# Editing a nanobody against a thioredoxin family protein

The target is a thioredoxin family protein from Bacteroidota.

Target sequence: MVAASSSLVLVDFGSRYCGACKKLIPVLDSLKANSAFTPKVISIEVYDNTNLAKELKVNVLPTLVLYKDGKEVWKKQGFSSTAQVIAQTELAKNGLAANNK

Starting nanobody, numbered sequentially rather than by an antibody scheme: QVQLVESGGGLVQAGGSLRLSCVVSGSISNVNYMGWYRQAPGKQRELVAAILSDGSTAYVDSVKGRFTISKDNAKKTVYLQMNSLKPEDTADYFCNLQYTYRGIQDVWGQGTQVTVSS

Predicted structure:
């Protein structure tokens, strides 16, 4: 059981005013309902958190960031599918992250 | 049902190259990634390389720059190109397909042995 001691958090940086962010809602809901998906999911409304978004250089919405033990291990601007998020979570349990081309 | 069949293993001198192939028969939806694992005698199986549906890749540090994972969707084949082989790469190499169906599920091939002589 590789990841039992890991703390995984998926942060969704988005906005209720962002059309592309709305497409991600079903993906996040599916992840939360999936018993195989272990990260905690936190959604952040960037227009209510402008200083944090600036600090973390969130300049494209939506942006997903996966943290393992408080460290960023994967960041994706734009839409992600359920399978992509699950794959990155499983890679993170092995200390890896897949890079885009 | 899905089966994975590896080929391409063998004996090679250090510094040499091998290309492993993994042919997928059948089909599965909700594939998270395909990958190559290896297991040396007395050691735990470790993930070596993975490739996602969007073509992005991951590698363990010990093989970065030497190994390349790739896929050919038309042939339903995943490859591991192994260059600059070292004796410590000697292991049984397993193709893996991970998917989601009521949790995380793994399909494994039978393995193909790679032996790197000094």
């Amino acid at each position: 059981m590789v990841a039992a001691s890991s703390s995984l958090v998926l942060v969704d940086f988005g906005s209720r005013y962002c059309g592309a962010c709305k497409k991600l809602i079903p993906v996040l809901d599916s992840l939360k309902a999936n018993s195989a998906f272990t990260p905690k999911v936190i959604s952040i409304e960037v227009y209510d958190n402008t200083n944090l978004a600036k600090e973390l250089k969130v300049n494209v919405l939506p942006t997903l960031v996966l943290y393992k033990d408080g460290k960023e291990v994967w960041k994706k601007q734009g839409f992600s599918s359920t399978a992509q998020v699950i794959a990155q979570t499983e890679l993170a349990k092995n200390g890896l992250a897949a890079n885009n081309k | 049902q899905v089966q994975l069949v590896e080929s391409g293993g063998g004996l090679v001198q250090a510094g040499g190259s091998l290309r492993l192939s993994c042919v997928v028969s059948g089909s599965i939806s909700n594939v998270n990634y395909m990958g190559w694992y290896r297991q040396a005698p007395g050691k735990q199986r470790e993930l070596v390389a993975a490739i996602l549906s969007d073509g992005s890749t991951a590698y363990v540090d010990s093989v970065k720059g030497r190994f390349t994972i790739s896929k050919d969707n038309a042939k339903k084949t995943v490859y591991l190109q192994m260059n600059s082989l070292k004796p410590e790469d000697t292991a049984d190499y397993f193709c893996n397909l991970q998917y989601t169906y009521r949790g995380i599920q793994d399909v494994w091939g039978q393995g193909t042995q790679v032996t790197v002589s000094s």

All structures and binding outcomes here are computed predictions, not measurements.

## CDR2 and the target's C-terminal tail

Does Ser56Thr push the binder's predicted affinity up or down?

Result: Down, by a wide margin. In CDR2, Ser56 lies against target Ala98, Asn99 and Asn100, whereas threonine only grazes Ala98. Its extra methyl group may fit poorly beside this tail. Other contacts shift too: binder Leu52 leaves target Ala98, and binder Tyr33 trades target Leu91 for Glu90. The starting sequence remains the working design.

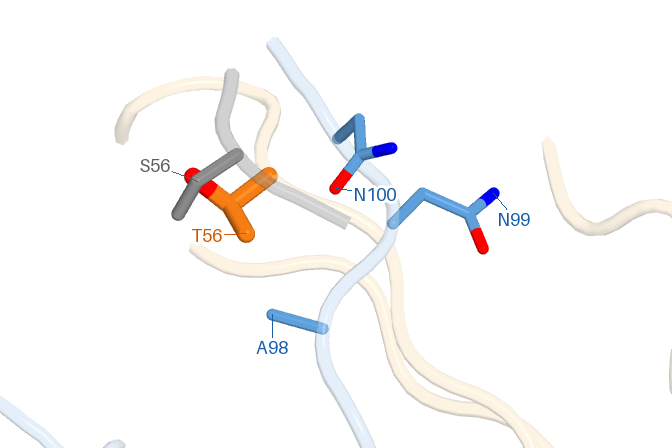
Ser56Thr, with the old side chain in gray, the new one in orange, and target Ala98, Asn99 and Asn100 in blue. Each close-up shows one of several predicted models, with close polar atoms joined by dashes; the discussion ignores those that don't recur across predictions.

Does Tyr59Glu make the binder less effective at binding the target?

Result: No, it is predicted to be about equally effective. Tyr59 in CDR2 only brushes target Leu96. Glutamate does the same and just reaches target Lys101, without forming a salt bridge. Such marginal contacts probably contribute little, and the edit is not kept.

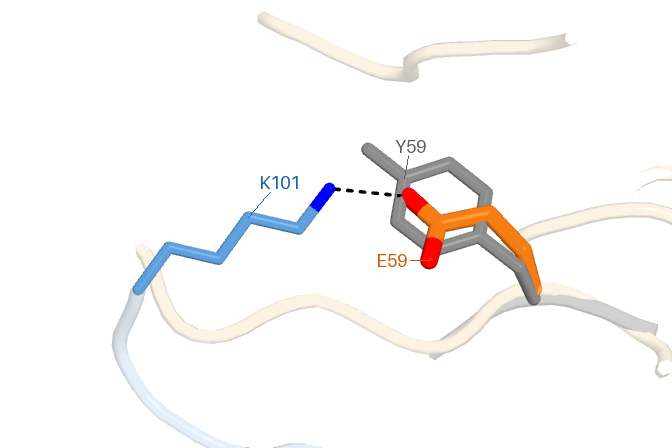
Tyr59Glu, shown with target Lys101.

What happens to affinity when Leu52Asp + Thr100Arg is introduced?

Result: Predicted affinity falls sharply. Leu52 in CDR2 rests on target Ala87 and Ala98, while Thr100 in CDR3 skims target Asn34 and Ile86. The mutant cannot be placed reliably on the target, so its contacts are unknown. Burying a charged aspartate against alanines could be costly, but the arginine may also be responsible. Both edits are dropped.

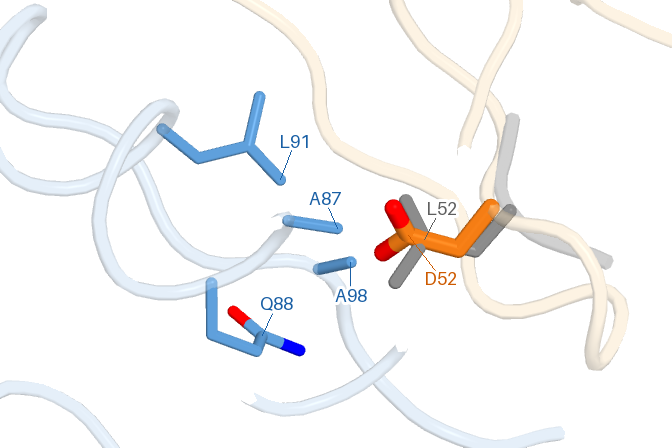
Leu52Asp laid onto the earlier design's pose, with target Ala87, Gln88, Leu91 and Ala98.

What is the expected binding outcome of Leu52Ile + Thr57Glu?

Result: Probably improved binding. Binder Ile52 keeps leucine's contacts with target Ala87 and Ala98 and adds Gln88 and Leu91 on the target's helix. Binder Glu57 preserves the backbone-to-backbone hydrogen bond with target Asn99, and now also lies against target Lys101 and forms a salt bridge with it. Closer hydrophobic fit and charge pairing are both plausible causes, and this mutant cannot separate them. Both edits enter the working design.

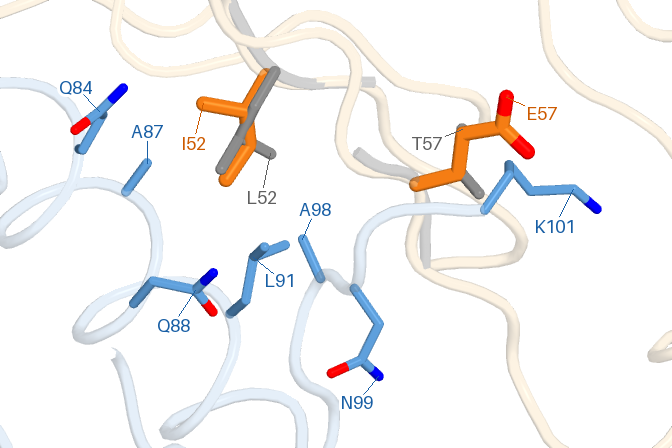
Leu52Ile + Thr57Glu, with target Gln84, Ala87, Gln88, Leu91, Ala98, Asn99 and Lys101.

## CDR3 and CDR2 against the target's loops

Does the Gly103Gln mutant gain or lose affinity?

Result: It is predicted to lose a great deal. Gly103 in CDR3 makes only glancing contact with target Ala36, yet with glutamine no dependable bound arrangement emerges. That faint contact does not explain the loss. There may be no room for a side chain, or the loop may need backbone angles that favor glycine. The working design keeps Gly103.

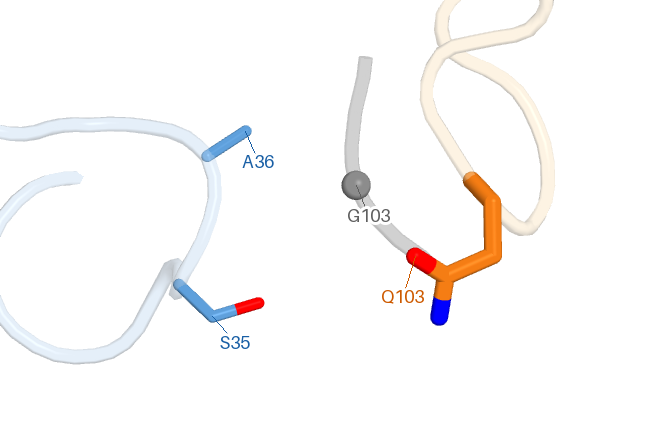
Gly103Gln laid onto the earlier design's pose, with target Ser35 and Ala36.

Could Ala58Met strengthen binding?

Result: No, it is expected to weaken binding greatly. The methyl group of Ala58 in CDR2 tucks against target Leu96 and Ala98. Methionine is also nonpolar but much longer, and the mutant has no convincing placement. The longer side chain may push away the tail that neighboring binder residues hold. Alanine stays.

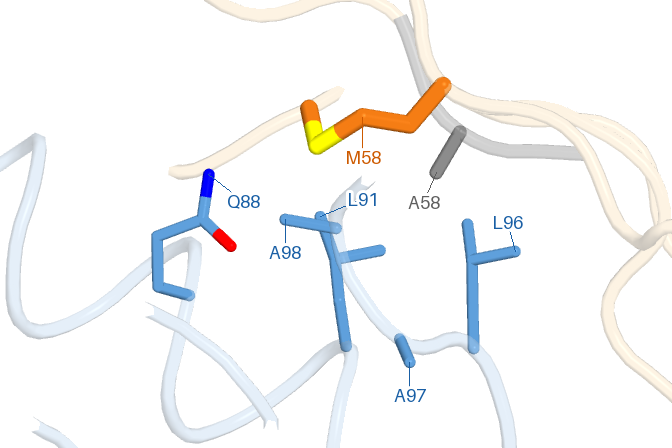
Ala58Met, with target Gln88, Leu91, Leu96, Ala97 and Ala98.

Would you expect Asp54Glu + Glu57Asn to move affinity up or down?

Result: Far down, in the prediction. In the working design's CDR2, Asp54 sits against target Gln84 and Glu57 pairs with target Lys101. One edit lengthens an acidic side chain, and the other removes the charge needed for the salt bridge. Either could matter, and the modelled complex is too uncertain to show new contacts. Neither is carried forward.

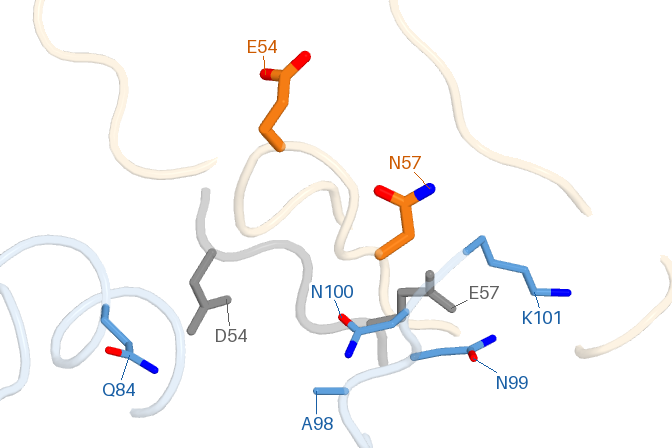
Asp54Glu + Glu57Asn, with target Gln84, Ala98, Asn99, Asn100 and Lys101.

Does Ala58Val render the binder less effective?

Result: Yes, predicted binding is far weaker. Valine adds a branch close to the backbone, where binder Ala58 meets target Leu96 and Ala98, and no trustworthy complex results. Since both long methionine and compact valine fare badly, the likely limit is space. The edit is discarded.

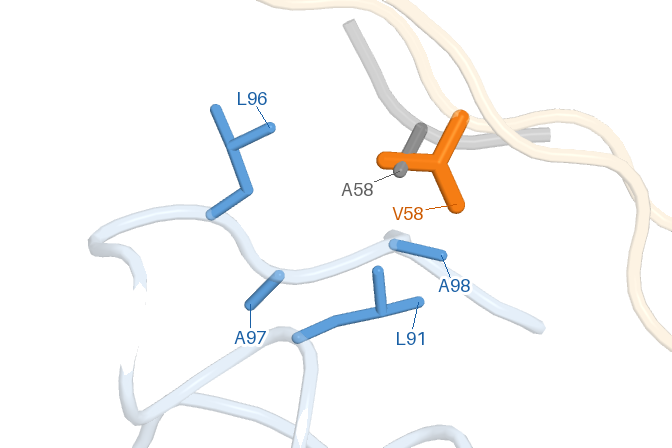
Ala58Val, with target Leu91, Leu96, Ala97 and Ala98.

## The target's helix and the loops beside it

How does affinity respond when Tyr33Met is introduced?

Result: Predicted affinity rises. Tyr33 in CDR1 contacts Ala87 and Leu91 on the target's helix, and methionine keeps these while reaching Glu90. A flexible nonpolar chain may follow this surface better than a rigid ring.

CDR3 adjusts as well, which may contribute. Binder Gln98 turns its packing contact with target Glu90 into a hydrogen bond, binder Gly103 gains a backbone hydrogen bond to target Asn34, and binder Ile104 moves from target Glu90 to Ile86. In CDR1, Asn32 loses contact with target Ala87. Met33 joins Ile52 and Glu57 in the working design.

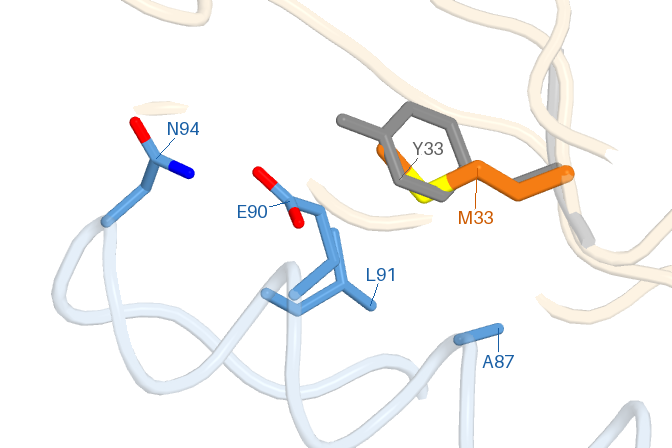
Tyr33Met, with target Ala87, Glu90, Leu91 and Asn94.

What binding outcome is expected from Asn32Leu + Tyr59Asp?

Result: Probably much diminished binding. Binder Asn32 rests on target Ile86, and binder Tyr59 lightly touches target Leu96. The edits replace a polar amide with a hydrocarbon and an aromatic ring with a short acid. The mutant's position on the target is unresolved, and the old contacts offer no clear explanation. Neither edit is kept.

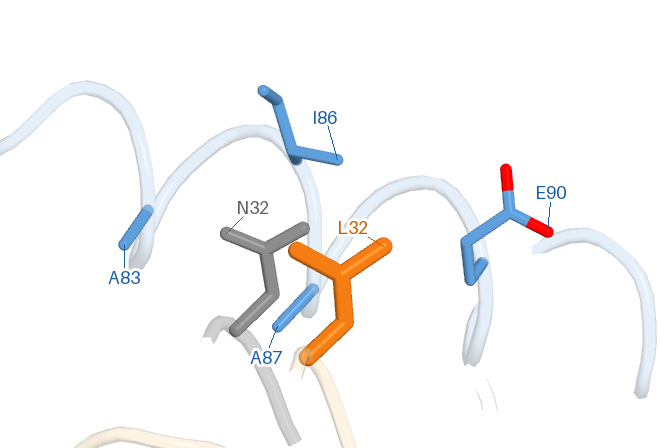
Asn32Leu, with target Ala83, Ile86, Ala87 and Glu90.

Does the Glu57Arg + Gly103His mutant gain or lose affinity?

Result: It loses heavily in predicted affinity. Arginine puts a positive charge where binder Glu57 paired with the positive target Lys101. Histidine adds a ring where the backbone of binder Gly103 bonds to target Asn34. Repulsion and crowding are both reasonable suspects, but there is no reliable structure to inspect. The working design is unchanged.

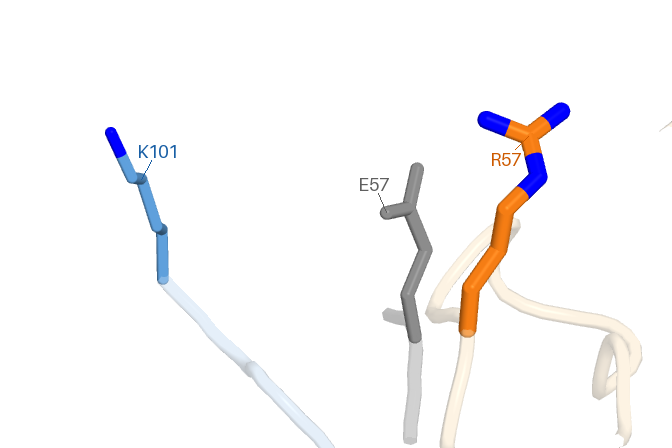
Glu57Arg, shown with target Lys101.

Could Asp54Tyr + Tyr59Val boost binding?

Result: No, computed binding drops steeply. Binder Asp54 now both touches and hydrogen-bonds to target Gln84, an arrangement a bulky tyrosine is unlikely to reproduce. Binder Tyr59 hardly meets target Leu96, though valine there could alter CDR2 itself. The mutant finds no settled binding mode, and the loss cannot be assigned to either edit. Both are set aside.

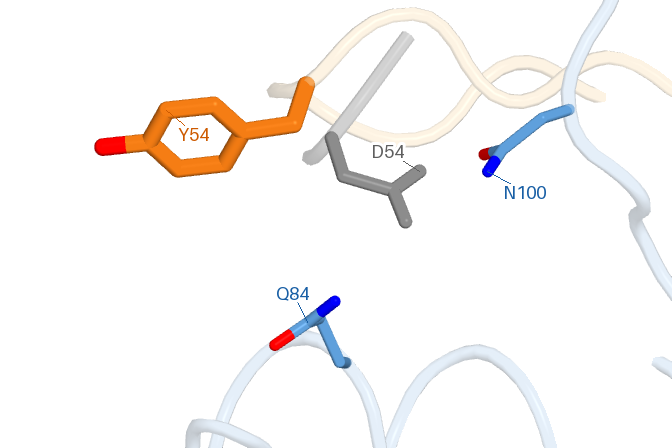
Asp54Tyr laid onto the earlier design's pose, with target Gln84 and Asn100.

Does Ser56Ala + Gly103Leu send affinity up or down?

Result: Sharply down, as modelled. In the working design, Ser56 lies along target Ala98 and Asn99 and hydrogen-bonds to Asn100. Alanine lacks serine's hydroxyl, while leucine adds bulk where binder Gly103 bonds to target Asn34. No credible new contacts can be read. Since replacing Gly103 alone was already very costly, the effect of Ser56Ala remains unknown. Neither edit is retained.

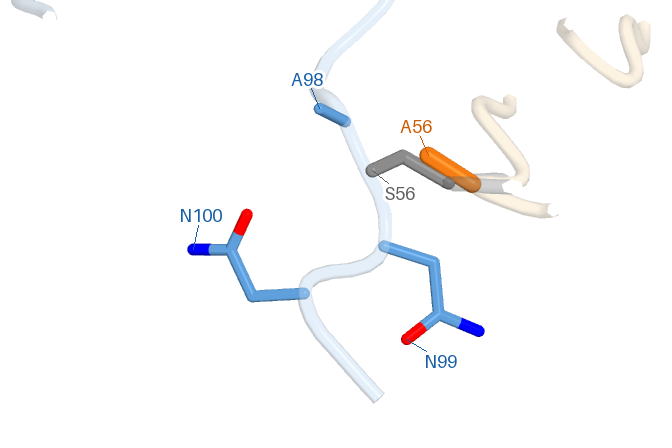
Ser56Ala, with target Ala98, Asn99 and Asn100.

Does Asn32Leu on its own make the binder less effective?

Result: Yes, it is predicted to bind less well. Leucine keeps the contact with target Ile86 and adds Ala83, and binder Ile104 regains target Glu90. However, binder Met33 loses its contact with Glu90, binder Gln98 loses its hydrogen bond to the same residue, and binder Ala58 leaves target Leu96. Extra local packing seems to cost fit elsewhere, so Asn32 stays. The loss is milder than with Asn32Leu + Tyr59Asp, suggesting that the aspartate added harm in that pair, although glutamate at that position was tolerated earlier.

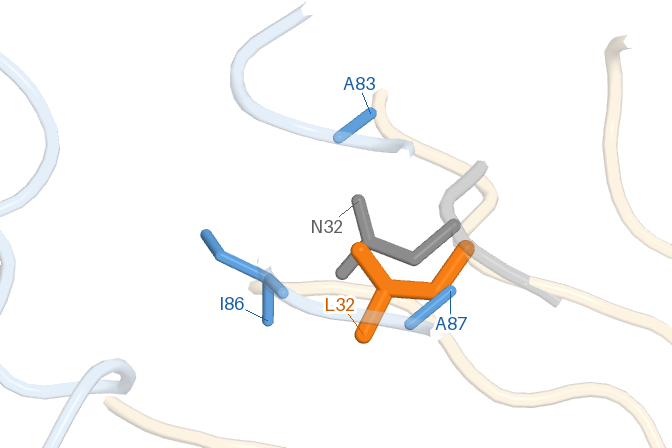
Asn32Leu, with target Ala83, Ile86 and Ala87.

What happens to affinity with Met33Leu + Ile52Pro?

Result: Predicted affinity falls. Binder Leu33 holds target Ala87 and Glu90 but misses Leu91, which methionine reaches. Binder Pro52 touches target Ala87 and Ala98, just as Ile52 does in the current working design. Elsewhere, binder Val60 gains target Leu96, while binder Ser56 loses its hydrogen bond to target Asn100. Leucine's shorter reach or proline's constraint on the CDR2 backbone could be the cause. Both edits are dropped.

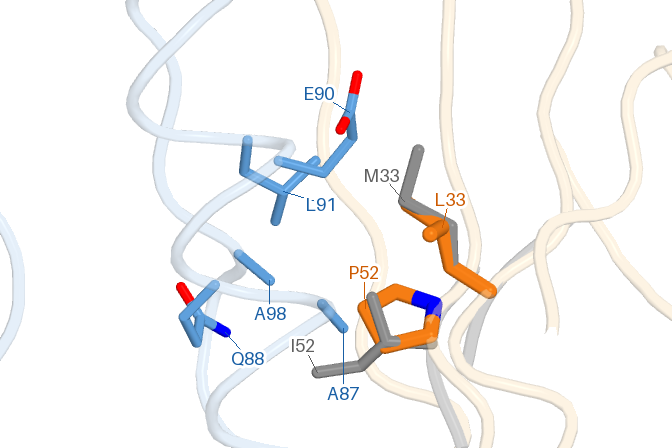
Met33Leu + Ile52Pro, with target Ala87, Gln88, Glu90, Leu91 and Ala98.

What is the expected binding outcome of Gly103Ser?

Result: Probably far weaker binding. Binder Gly103 bonds to target Asn34 through its backbone, which serine could do in principle, yet the mutant cannot be positioned with any certainty. That even a small side chain fares so poorly supports the inference that this site needs glycine's flexibility or minimal size. The edit is not kept.

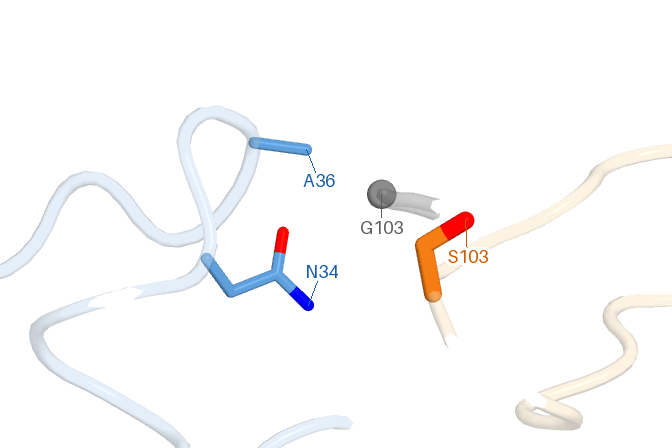
Gly103Ser, with target Asn34 and Ala36.

## The interface as a whole

The best design carries Tyr33Met + Leu52Ile + Thr57Glu. It is predicted to bind better than the starting nanobody, with moderate confidence in the modelled interface.

Final sequence: QVQLVESGGGLVQAGGSLRLSCVVSGSISNVNMMGWYRQAPGKQRELVAAIISDGSEAYVDSVKGRFTISKDNAKKTVYLQMNSLKPEDTADYFCNLQYTYRGIQDVWGQGTQVTVSS

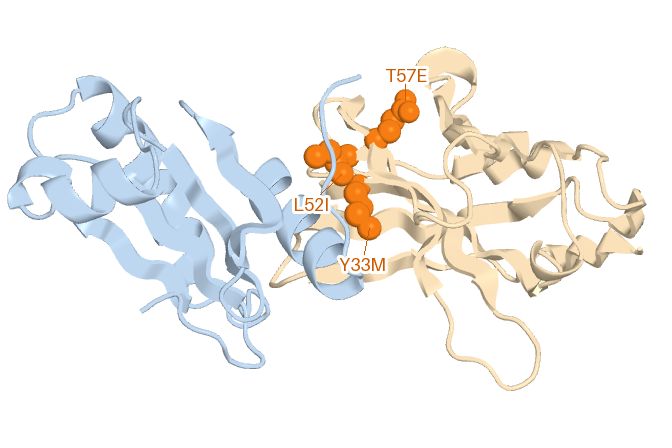
The whole final complex, with the target in pale blue, the binder in pale orange, and side chains that differ from the start as orange spheres.

The predictions favor a binder that covers the target's helix from Gln84 to Asn94 and holds the tail that follows. On the helix, they favor nonpolar side chains of suitable shape: flexible Met33 across target Ala87, Glu90 and Leu91, and Ile52 between target Ala87 and the tail's Ala98. Binder Asp54 and Gln98 add hydrogen bonds to target Gln84 and Glu90, respectively, and binder Leu47 and Ile104 supply further packing. Binder positions 47, 98 and 104 were never varied.

Along the tail, the favored binder has small residues, Ser56 and Ala58, flanking an acidic Glu57, whose backbone bonds to target Asn99 and whose charge complements target Lys101. The evidence for a gain from Ile52 and Glu57 applies only to the pair. Beside target Asn34, the predictions favor glycine at binder position 103.

Single edits argue against replacing the binder's Gly103, enlarging Ala58, branching Ser56 or turning Asn32 into leucine. Paired edits caution, less conclusively, against aspartate or proline at binder position 52, leucine at 33, larger residues at 54 and loss of the negative charge at 57.